The target here is a HicA family toxin from Bacillales, part of a type II toxin-antitoxin system, and the binder is a small helical protein of 94 residues. HicA toxins are known as RNA-cleaving enzymes held in check by a partner antitoxin.

Target sequence: MSRIEKKFEKIIRSPDNTDWRELETLIKYYGCQVKEGRSHKIVFHKIRNRPLTISVHGGKVKTVYVKEIIKLIEEIREEDNYD

Starting binder sequence: DIFLSMVETGKEILDSVKSEKAEELLDELETAVMFYPIDLLRFLKLLYLIFKDMEKELSNPEYYKSDSKISLEAAKIFVEGGIKILKEAIKENQ

Modelled complex:
Amino acid sequence: MSRIEKKFEKIIRSPDNTDWRELETLIKYYGCQVKEGRSHKIVFHKIRNRPLTISVHGGKVKTVYVKEIIKLIEEIREEDNYD
Amino acid sequence: DIFLSMVETGKEILDSVKSEKAEELLDELETAVMFYPIDLLRFLKLLYLIFKDMEKELSNPEYYKSDSKISLEAAKIFVEGGIKILKEAIKENQ
Repeated sequence: MSRIEKKFEKIIRSPDNTDWRELETLIKYYGCQVKEGRSHKIVFHKIRNRPLTISVHGGKVKTVYVKEIIKLIEEIREEDNYD
Repeated sequence: DIFLSMVETGKEILDSVKSEKAEELLDELETAVMFYPIDLLRFLKLLYLIFKDMEKELSNPEYYKSDSKISLEAAKIFVEGGIKILKEAIKENQ
């Protein structure tokens, strides 16, 4: 199992108060672009027409946003069949 | 450039609203500009969605800056007109 797959499984098991740095590494690996907004992180992927807007406080991400990122990654993996 | 002027005016309007949703929309406006003009259709579609959400924010805002350069009434008219312009531009570019 790859380092990235281990990181993804860890986040799925324990999504509460996940570090943004861990999420950023993960989503970039799956082909997302990340932009820094004034007050939010903006996550792009071609499978979504509208980007995700993620609040980060003290380097942590609330569970609701972590779960949205998990769903996005699952959709990316399903579409690409993890090429 | 009418579309870039719409973005800048939209930013001024959102700066007057001061809500969490307005902060999200500000970031989305700045992001959408990164597709202009290279991916024009995507830019127009994003701007349209952002303007539709701005219309909702302006319909019953908890706060609107009293000394804004753009009054709440002018902001509503601007956003409504912008939606019409964007719908036509999307149609012309499909």

Everything said below about structure and binding came from computation; none of it was measured.

In the starting model, the binder laid its second helix across the target, with helices 1 and 3 helping at the sides. The target offered a strongly basic surface, with Arg38 and Arg50 prominent, and beside it a greasier strip that included Ile42 and Phe44. The binder met the basic part with acids: Asp15 formed a salt bridge with the target's Arg38, while Glu28 and Asp53 both did so with Arg50. Asp27 sat near the middle, hydrogen bonding to the backbone of the target's Arg38, Ser39 and His40. Thr31 and Phe35 covered the greasy strip, and Leu46 and Leu49 lay against Arg50. Each variant below was built on the current lead, the best design found up to that point.

The first variant combined three mutations in helix 2: glutamate 24 to leucine, aspartate 27 to histidine and glutamate 28 to methionine. In the starting design, Glu24 rested on the target's His40 and Thr53, Asp27 made its backbone hydrogen bonds and touched Gly37, Arg38 and Ile42, and Glu28 paired with Arg50. Binding of this variant was predicted to be weaker than that of the current lead, so the starting design stayed in place. The model could not place the new side chains reliably. A likely contributor was position 27, where histidine lacks the negative charge that aspartate had set beside a basic surface.

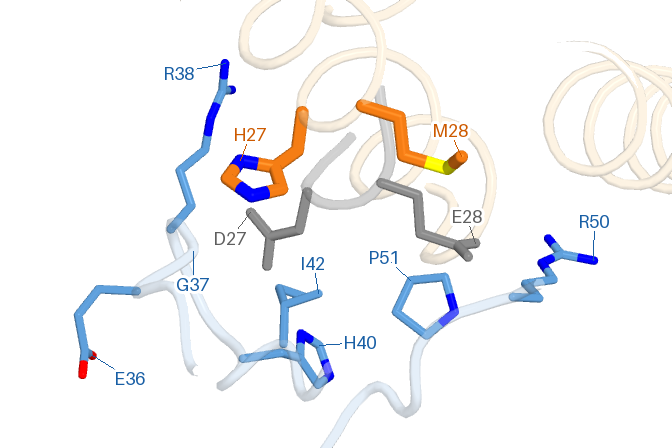
Aspartate 27 to histidine and glutamate 28 to methionine, with the variant laid onto the earlier design's pose; the old side chains are gray, the new ones orange, and the target's residues, including Arg38, His40, Ile42 and Arg50, blue. These views use one predicted model apiece and draw its polar contacts as dashes; the text counts only contacts that most of the models share.

The next variant carried leucine 26 to glutamate, in helix 2, and aspartate 53 to asparagine, in helix 3. Leu26 had lain against the target's Arg38, and Asp53 had formed a salt bridge with Arg50. The computed verdict was detrimental, and the lead did not change. No dependable placement emerged for either new residue. Asparagine is close to aspartate in size but carries no charge, so the lost attraction to Arg50 may have been part of the cost.

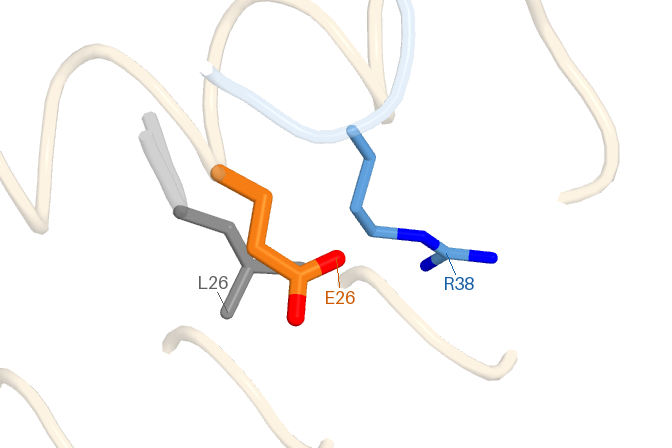
Leucine 26 to glutamate, shown with the target's Arg38.

Three mutations came together in the following variant: glutamate 23 to glutamine and leucine 26 to phenylalanine, both in helix 2, and proline 61 to serine, in a loop. Glu23 had only grazed the target's Ser39 and His40, Leu26 had covered part of Arg38, and Pro61 had no steady contact with the target. Predicted affinity improved, and this triple variant became the current lead. Gln23 still only grazed the same two residues, Phe26 still lay on Arg38, and Met34 now reached the target's Phe44. Phenylalanine's larger surface may have covered Arg38 better, though the three mutations were not tested apart.

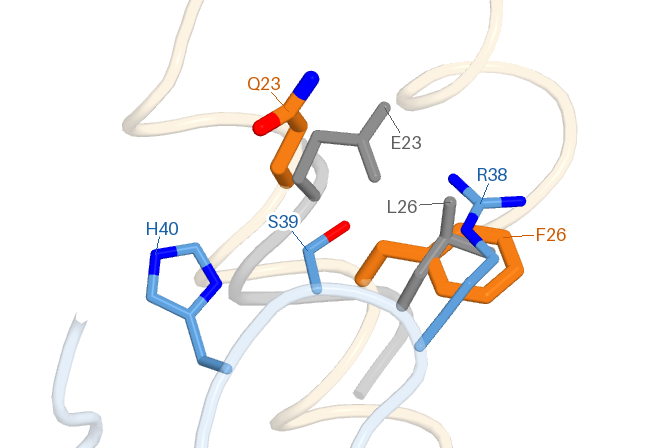
Glutamate 23 to glutamine and leucine 26 to phenylalanine, shown with the target's Arg38, Ser39 and His40.

On that lead, isoleucine 2 was changed to glutamate in helix 1 and glutamate 24 to methionine in helix 2. Ile2 had no steady contact with the target. Glu24 touched His40 and Thr53 and hydrogen bonded to Tyr65. In silico, the pair was expected to leave affinity about where it was, and the lead was kept. The binder nevertheless settled in a shifted pose. Met24 now lay against the target's Val64, Tyr65 and Glu68, Asp27 hydrogen bonded to Tyr65, and Thr31 did so to Thr53, while Asp15 lost its salt bridge with Arg38 and Glu20 its hydrogen bonds to His40 and Ser55. The gains and losses may simply have balanced.

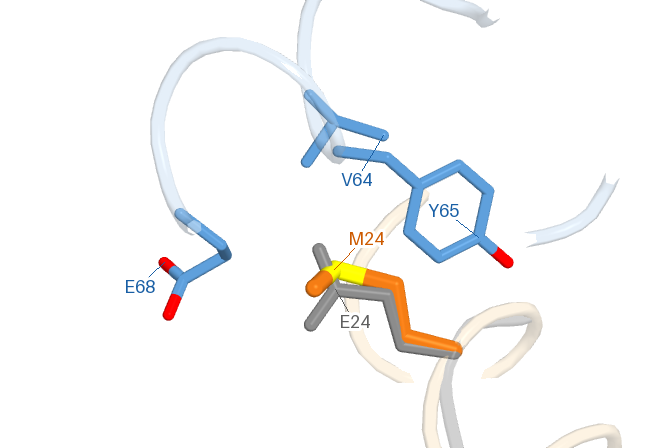
Glutamate 24 to methionine, with the old binder laid onto the new pose, shown with the target's Val64, Tyr65 and Glu68.

The next variant changed glutamate 28 to methionine, phenylalanine 35 to leucine and arginine 42 to leucine. In the current lead, Glu28 held Arg50 by a salt bridge and touched Thr53, Phe35 sat against the target's Phe44, and Arg42, in helix 3, hydrogen bonded to the backbone of Arg48. Carrying these mutations, the binder was predicted to interact far more weakly than the lead, which stayed as it was. None of the three new side chains could be placed with confidence. Leucine is smaller than phenylalanine and not aromatic, which may have left Phe44 poorly matched.

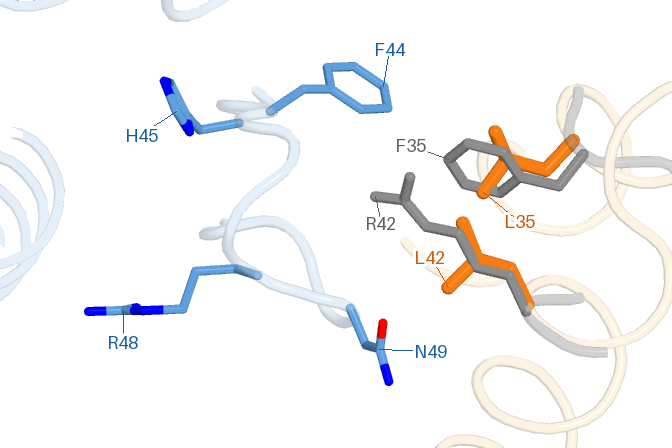
Phenylalanine 35 to leucine and arginine 42 to leucine, with the variant laid onto the earlier design's pose, shown with the target's Phe44, His45, Arg48 and Asn49.

Glutamate 24 to methionine was then combined with phenylalanine 26 to alanine and tyrosine 63 to lysine. Glu24 and Phe26 had their contacts with His40, Thr53 and Tyr65, and with Arg38, respectively; Tyr63, in a loop, had no steady contact. Against the current lead, this variant lost on predicted affinity and was not carried forward. Met24 kept touching His40, Thr53 and Tyr65, but Ala26 hardly reached Arg38. Met34 also lost Phe44, and Leu46 lost Pro51. Alanine was probably too small to cover the arginine as phenylalanine had.

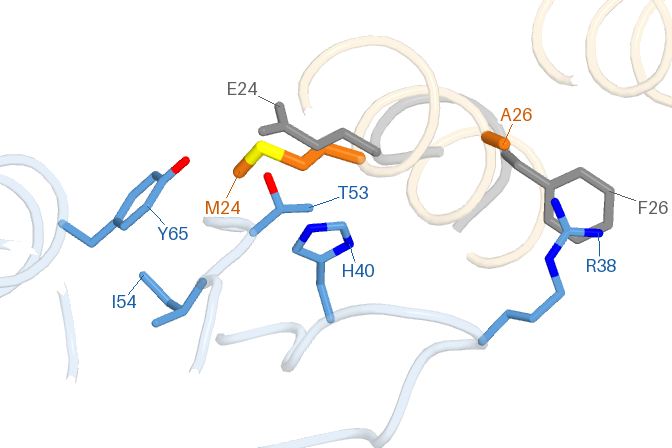
Glutamate 24 to methionine and phenylalanine 26 to alanine, shown with the target's Arg38, His40, Thr53 and Tyr65.

Another variant paired threonine 31 to alanine with aspartate 53 to asparagine. Thr31, in helix 2, had touched the target's Ile42 and Phe44, while Asp53 formed its salt bridge with Arg50. The binding assessed for this variant was predicted to be much weaker than the lead's, and the lead stood. Ala31 kept Ile42 but lost Phe44, and Asn53 made only slight contact with Arg50. Glu24 also lost its hydrogen bond to Tyr65, although Asp27 gained one to His40. The missing charge at position 53 offers one plausible reason; the smaller side chain at 31 may have added to it.

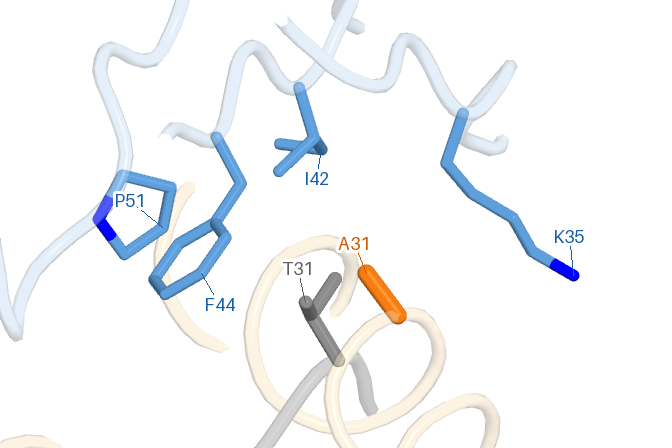
Threonine 31 to alanine, shown with the target's Lys35, Ile42, Phe44 and Pro51.

Attention next fell on the flank, with aspartate 15 to leucine in helix 1 and glutamate 20 to threonine at the start of helix 2. Asp15 had formed a salt bridge with the target's Arg38, and Glu20 had hydrogen bonded to His40 and Ser55. The modelled verdict was strongly detrimental, leaving the lead untouched. Neither replacement settled into a credible position. Both mutations removed a negative charge, and in this pose the loss of Asp15's attraction to Arg38 may have hurt.

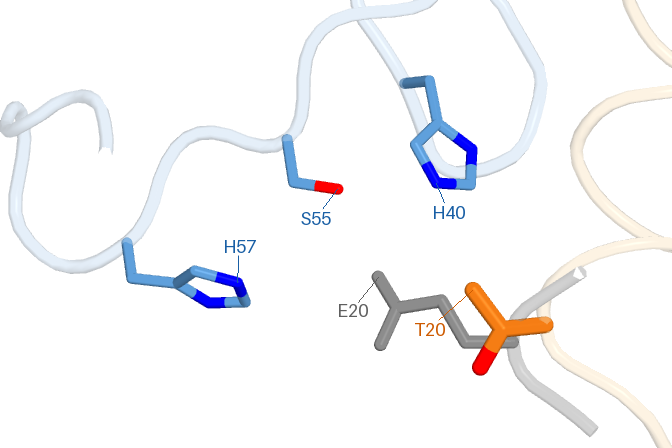
Glutamate 20 to threonine, shown with the target's His40, Ser55 and His57.

The variant after that carried phenylalanine 26 to tryptophan, glutamate 28 to tyrosine and aspartate 53 to glutamine. Phe26 lay on Arg38, and Glu28 and Asp53 both held Arg50, with Glu28 also touching Thr53. Predicted affinity declined sharply, so the lead remained. The new contacts could not be modelled with confidence. Here both acids facing Arg50 were replaced at once by uncharged residues, which probably left that arginine without a charged partner.

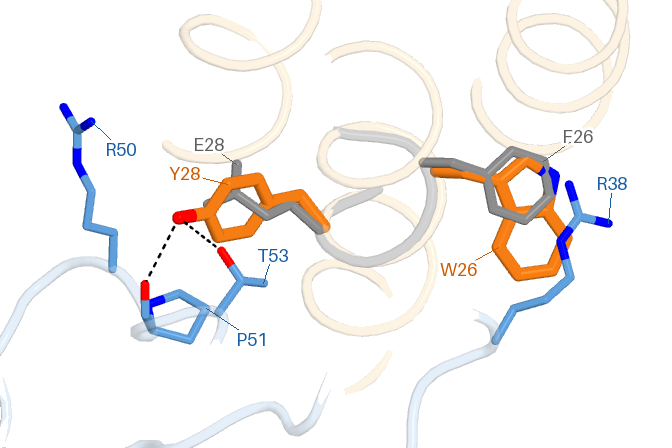
Phenylalanine 26 to tryptophan and glutamate 28 to tyrosine, shown with the target's Arg38, Arg50, Pro51 and Thr53.

Phenylalanine 26 to methionine, phenylalanine 35 to glutamine and leucine 49 to methionine were tried together. The two phenylalanines covered Arg38 and Phe44 respectively, and Leu49, in helix 3, lay against Arg50. In silico, the combination was expected to lower affinity by a large margin, and it was set aside. Again, no convincing position was found for the new side chains. Glutamine's polar side chain seems a poor replacement for an aromatic ring facing the target's Phe44.

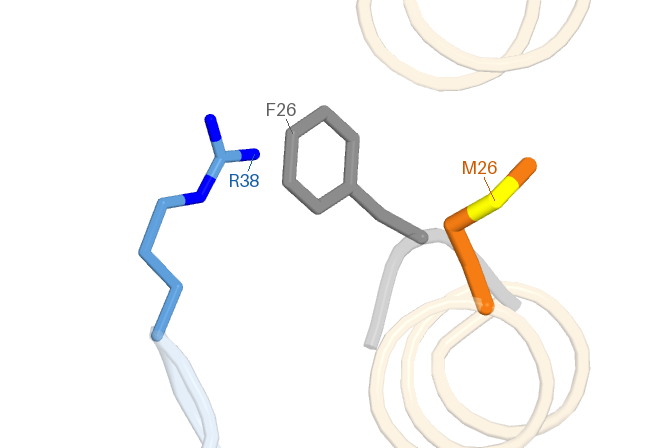
Phenylalanine 26 to methionine, with the variant laid onto the earlier design's pose, shown with the target's Arg38.

The next variant changed glutamine 23 to glutamate, phenylalanine 35 to leucine and leucine 46 to phenylalanine. Gln23 only brushed Ser39 and His40, Phe35 sat against Phe44, and Leu46, in helix 3, touched Arg50 and Pro51. The resulting interaction was predicted to be far weaker than that of the lead, which was retained. The arrangement of all three replacements was uncertain. Losing the aromatic ring at position 35 may again have mattered, but the larger residue at 46 could also have contributed.

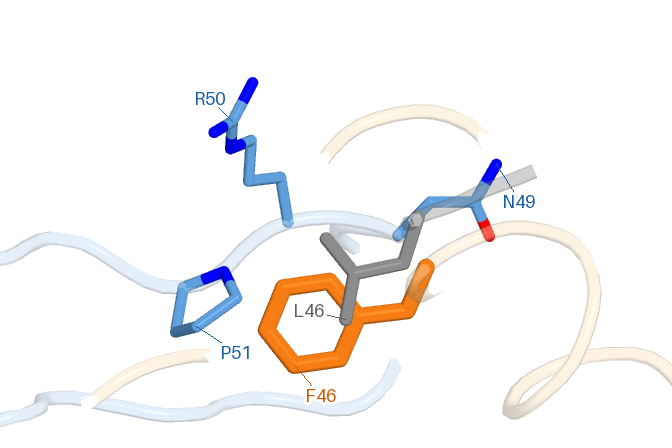
Leucine 46 to phenylalanine, shown with the target's Asn49, Arg50 and Pro51.

Position 27 was revisited with aspartate 27 to leucine, alongside leucine 46 to glutamine. Asp27 touched Gly37 and Arg38 and hydrogen bonded to the backbone of Arg38, Ser39 and His40; Leu46 lay on Arg50 and Pro51. Against the lead, this variant lost heavily on predicted affinity and was dropped. Its new contacts could not be trusted. Leucine can neither carry aspartate's charge nor replace its side-chain hydrogen bonds, a probable reason for at least some of the loss.

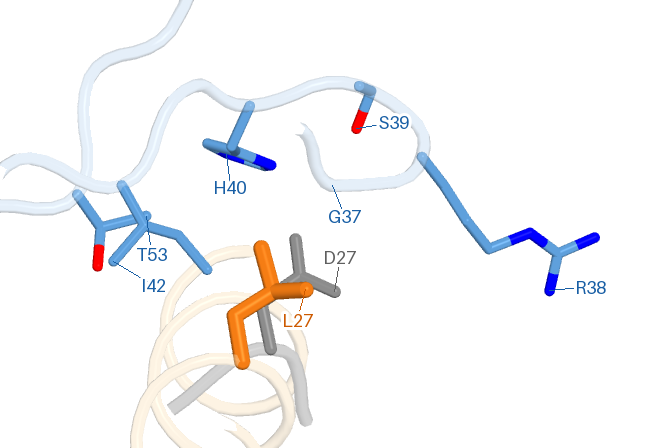
Aspartate 27 to leucine, shown with the target's Gly37, Arg38, Ser39, His40, Ile42 and Thr53.

A polar replacement followed at the same site: aspartate 27 to glutamine, with aspartate 15 to tyrosine. The old residues were the hydrogen-bonding Asp27 and the Asp15 that paired with Arg38. This variant's binding was assessed as much weaker than the lead's, again a prediction, and the lead held. Neither new residue had a well-defined place. Glutamine can form hydrogen bonds but is longer and uncharged, so polarity alone may not have been enough at position 27.

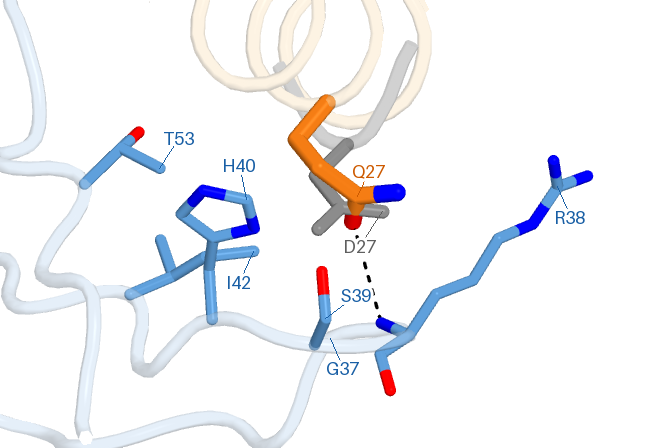
Aspartate 27 to glutamine, shown with the target's Gly37, Arg38, Ser39, His40, Ile42 and Thr53.

Phenylalanine 26 to tryptophan returned in new company, with glutamate 28 to threonine and leucine 49 to glutamate. The old residues were Phe26 on Arg38, Glu28 in its salt bridge with Arg50 and its contact with Thr53, and Leu49 against Arg50. The computed verdict was inconsequential, and the lead was kept. Trp26 still covered Arg38, Thr28 now touched Pro51, Glu49 only skimmed Arg50, and Asp27 gained contact with Ile42. Tryptophan, like phenylalanine, is large and aromatic, which may explain why Arg38 stayed covered. The contacts do not fully explain how the loss of Glu28's salt bridge was offset.

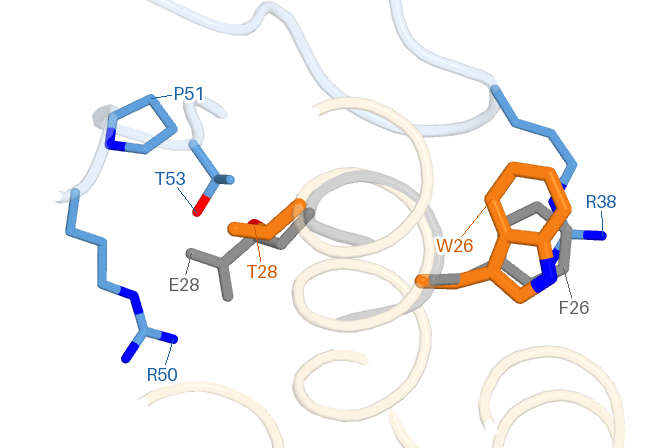
Phenylalanine 26 to tryptophan and glutamate 28 to threonine, shown with the target's Arg38, Arg50, Pro51 and Thr53.

Glutamate 24 to methionine was next joined by methionine 34 to aspartate, also in helix 2. Glu24 touched His40 and Thr53 and hydrogen bonded to Tyr65, while Met34 lay against Phe44. Predicted affinity improved, and this variant became the current lead. The pose shifted: Met24 moved onto Val64, Tyr65 and Glu68, and Asp34 formed a salt bridge with Arg38 and hydrogen bonded to its backbone. Asp27 and Thr31 gained hydrogen bonds to Tyr65 and Thr53, while Asp15 and Glu20 lost their earlier polar contacts. Asp34's negative charge beside the positive Arg38 probably helped, although the pair was not separated.

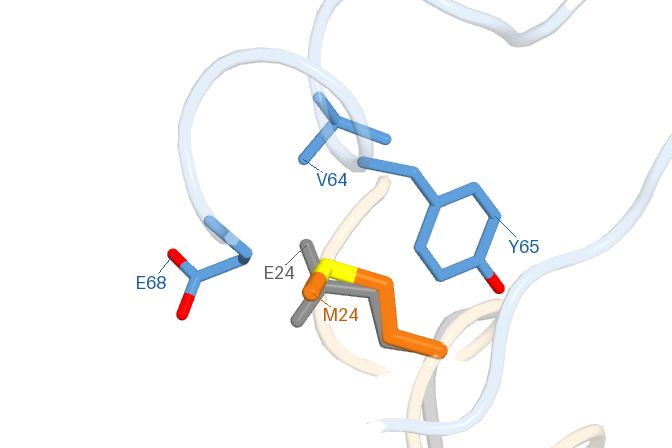
Glutamate 24 to methionine, with the old binder laid onto the new pose, shown with the target's Val64, Tyr65 and Glu68.

On this new lead, glutamine 23 was changed to methionine, aspartate 27 to tyrosine and aspartate 53 to serine. Gln23 now just brushed Tyr65, Asp27 touched His40 and hydrogen bonded to Ser55 and Tyr65, and Asp53 still held Arg50. In silico, these mutations were expected to lower affinity greatly, so the lead was unchanged. The model gave no reliable view of the replacements. Two negative charges disappeared, and tyrosine is also much bulkier than aspartate; either could have contributed.

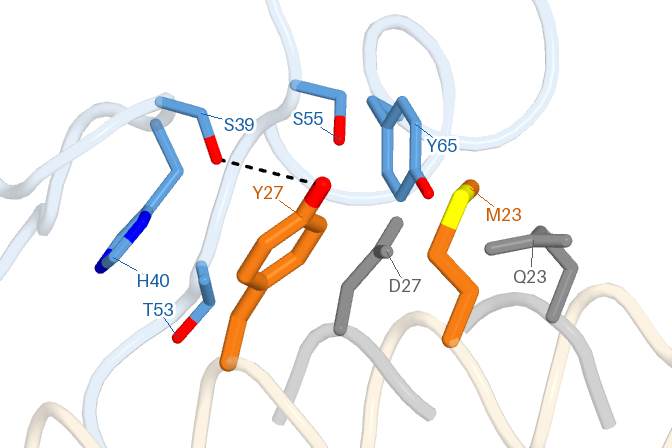
Glutamine 23 to methionine and aspartate 27 to tyrosine, shown with the target's Ser39, His40, Thr53, Ser55 and Tyr65.

Isoleucine 50 to valine, in helix 3, was tested alone. Ile50 had made only marginal contact with the target's Arg50. Carrying this mutation, the binder was predicted to interact more strongly than the lead, and it took over as the current lead. Val50 touched Arg50 as lightly as before, but Phe35 gained contact with Ile42 and Pro51, and the binder's Arg42 came to lie on Phe44. Because nothing else changed, the predicted gain belonged to this mutation. Valine is slightly smaller than isoleucine, which may have let neighboring side chains resettle, though the contacts do not prove it.

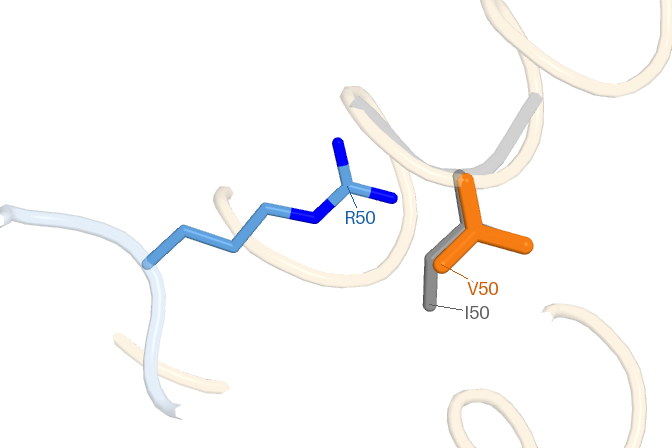
Isoleucine 50 to valine, shown with the target's Arg50.

That valine variant was the best design overall, predicted to bind far better than the starting one. It combined glutamine 23, methionine 24, phenylalanine 26, aspartate 34, valine 50 and serine 61.

Final binder sequence: DIFLSMVETGKEILDSVKSEKAQMLFDELETAVDFYPIDLLRFLKLLYLVFKDMEKELSNSEYYKSDSKISLEAAKIFVEGGIKILKEAIKENQ

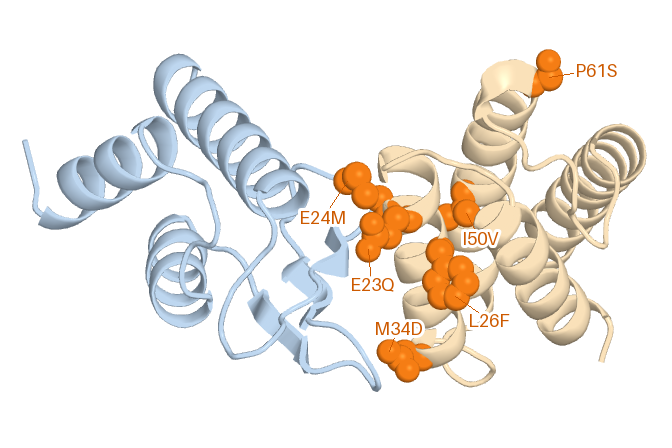
The whole final complex, with the target pale blue, the binder pale orange, and the side chains that differ from the start shown as orange spheres.

Taken together, the predictions favor a binder that meets this toxin's basic surface with well-placed acids and its greasy strip with fitted hydrophobic residues. Position 27 is the clearest case for an acid: histidine, leucine, glutamine and tyrosine all accompanied weaker predicted binding, though never alone. Aspartate 53, opposite the target's Arg50, is similar, since asparagine, glutamine and serine all fared poorly in combinations. Glutamate 28 also pairs with Arg50, but threonine was tolerated there in one combination, so it looks helpful rather than essential. Aspartate 34 suits Arg38 in the shifted pose, where Asp15's older salt bridge is no longer needed.

Among the hydrophobic positions, 35 favors phenylalanine against Ile42, Phe44 and Pro51; leucine and glutamine both came with large predicted losses. Position 26 favors a large aromatic residue, with alanine and methionine appearing only in weaker variants. Methionine 24 can reach Val64 and Tyr65, but its value depended on its companions, and it was most favorable beside aspartate 34. Threonine 31 is worth keeping for its contacts with Ile42 and Thr53. At position 50, a small trim to valine was favorable by itself, a reminder that a residue barely touching the target can still matter. What to avoid, on these predictions, is stripping acids from around Arg38 and Arg50, or putting small or polar side chains where an aromatic ring covers the target.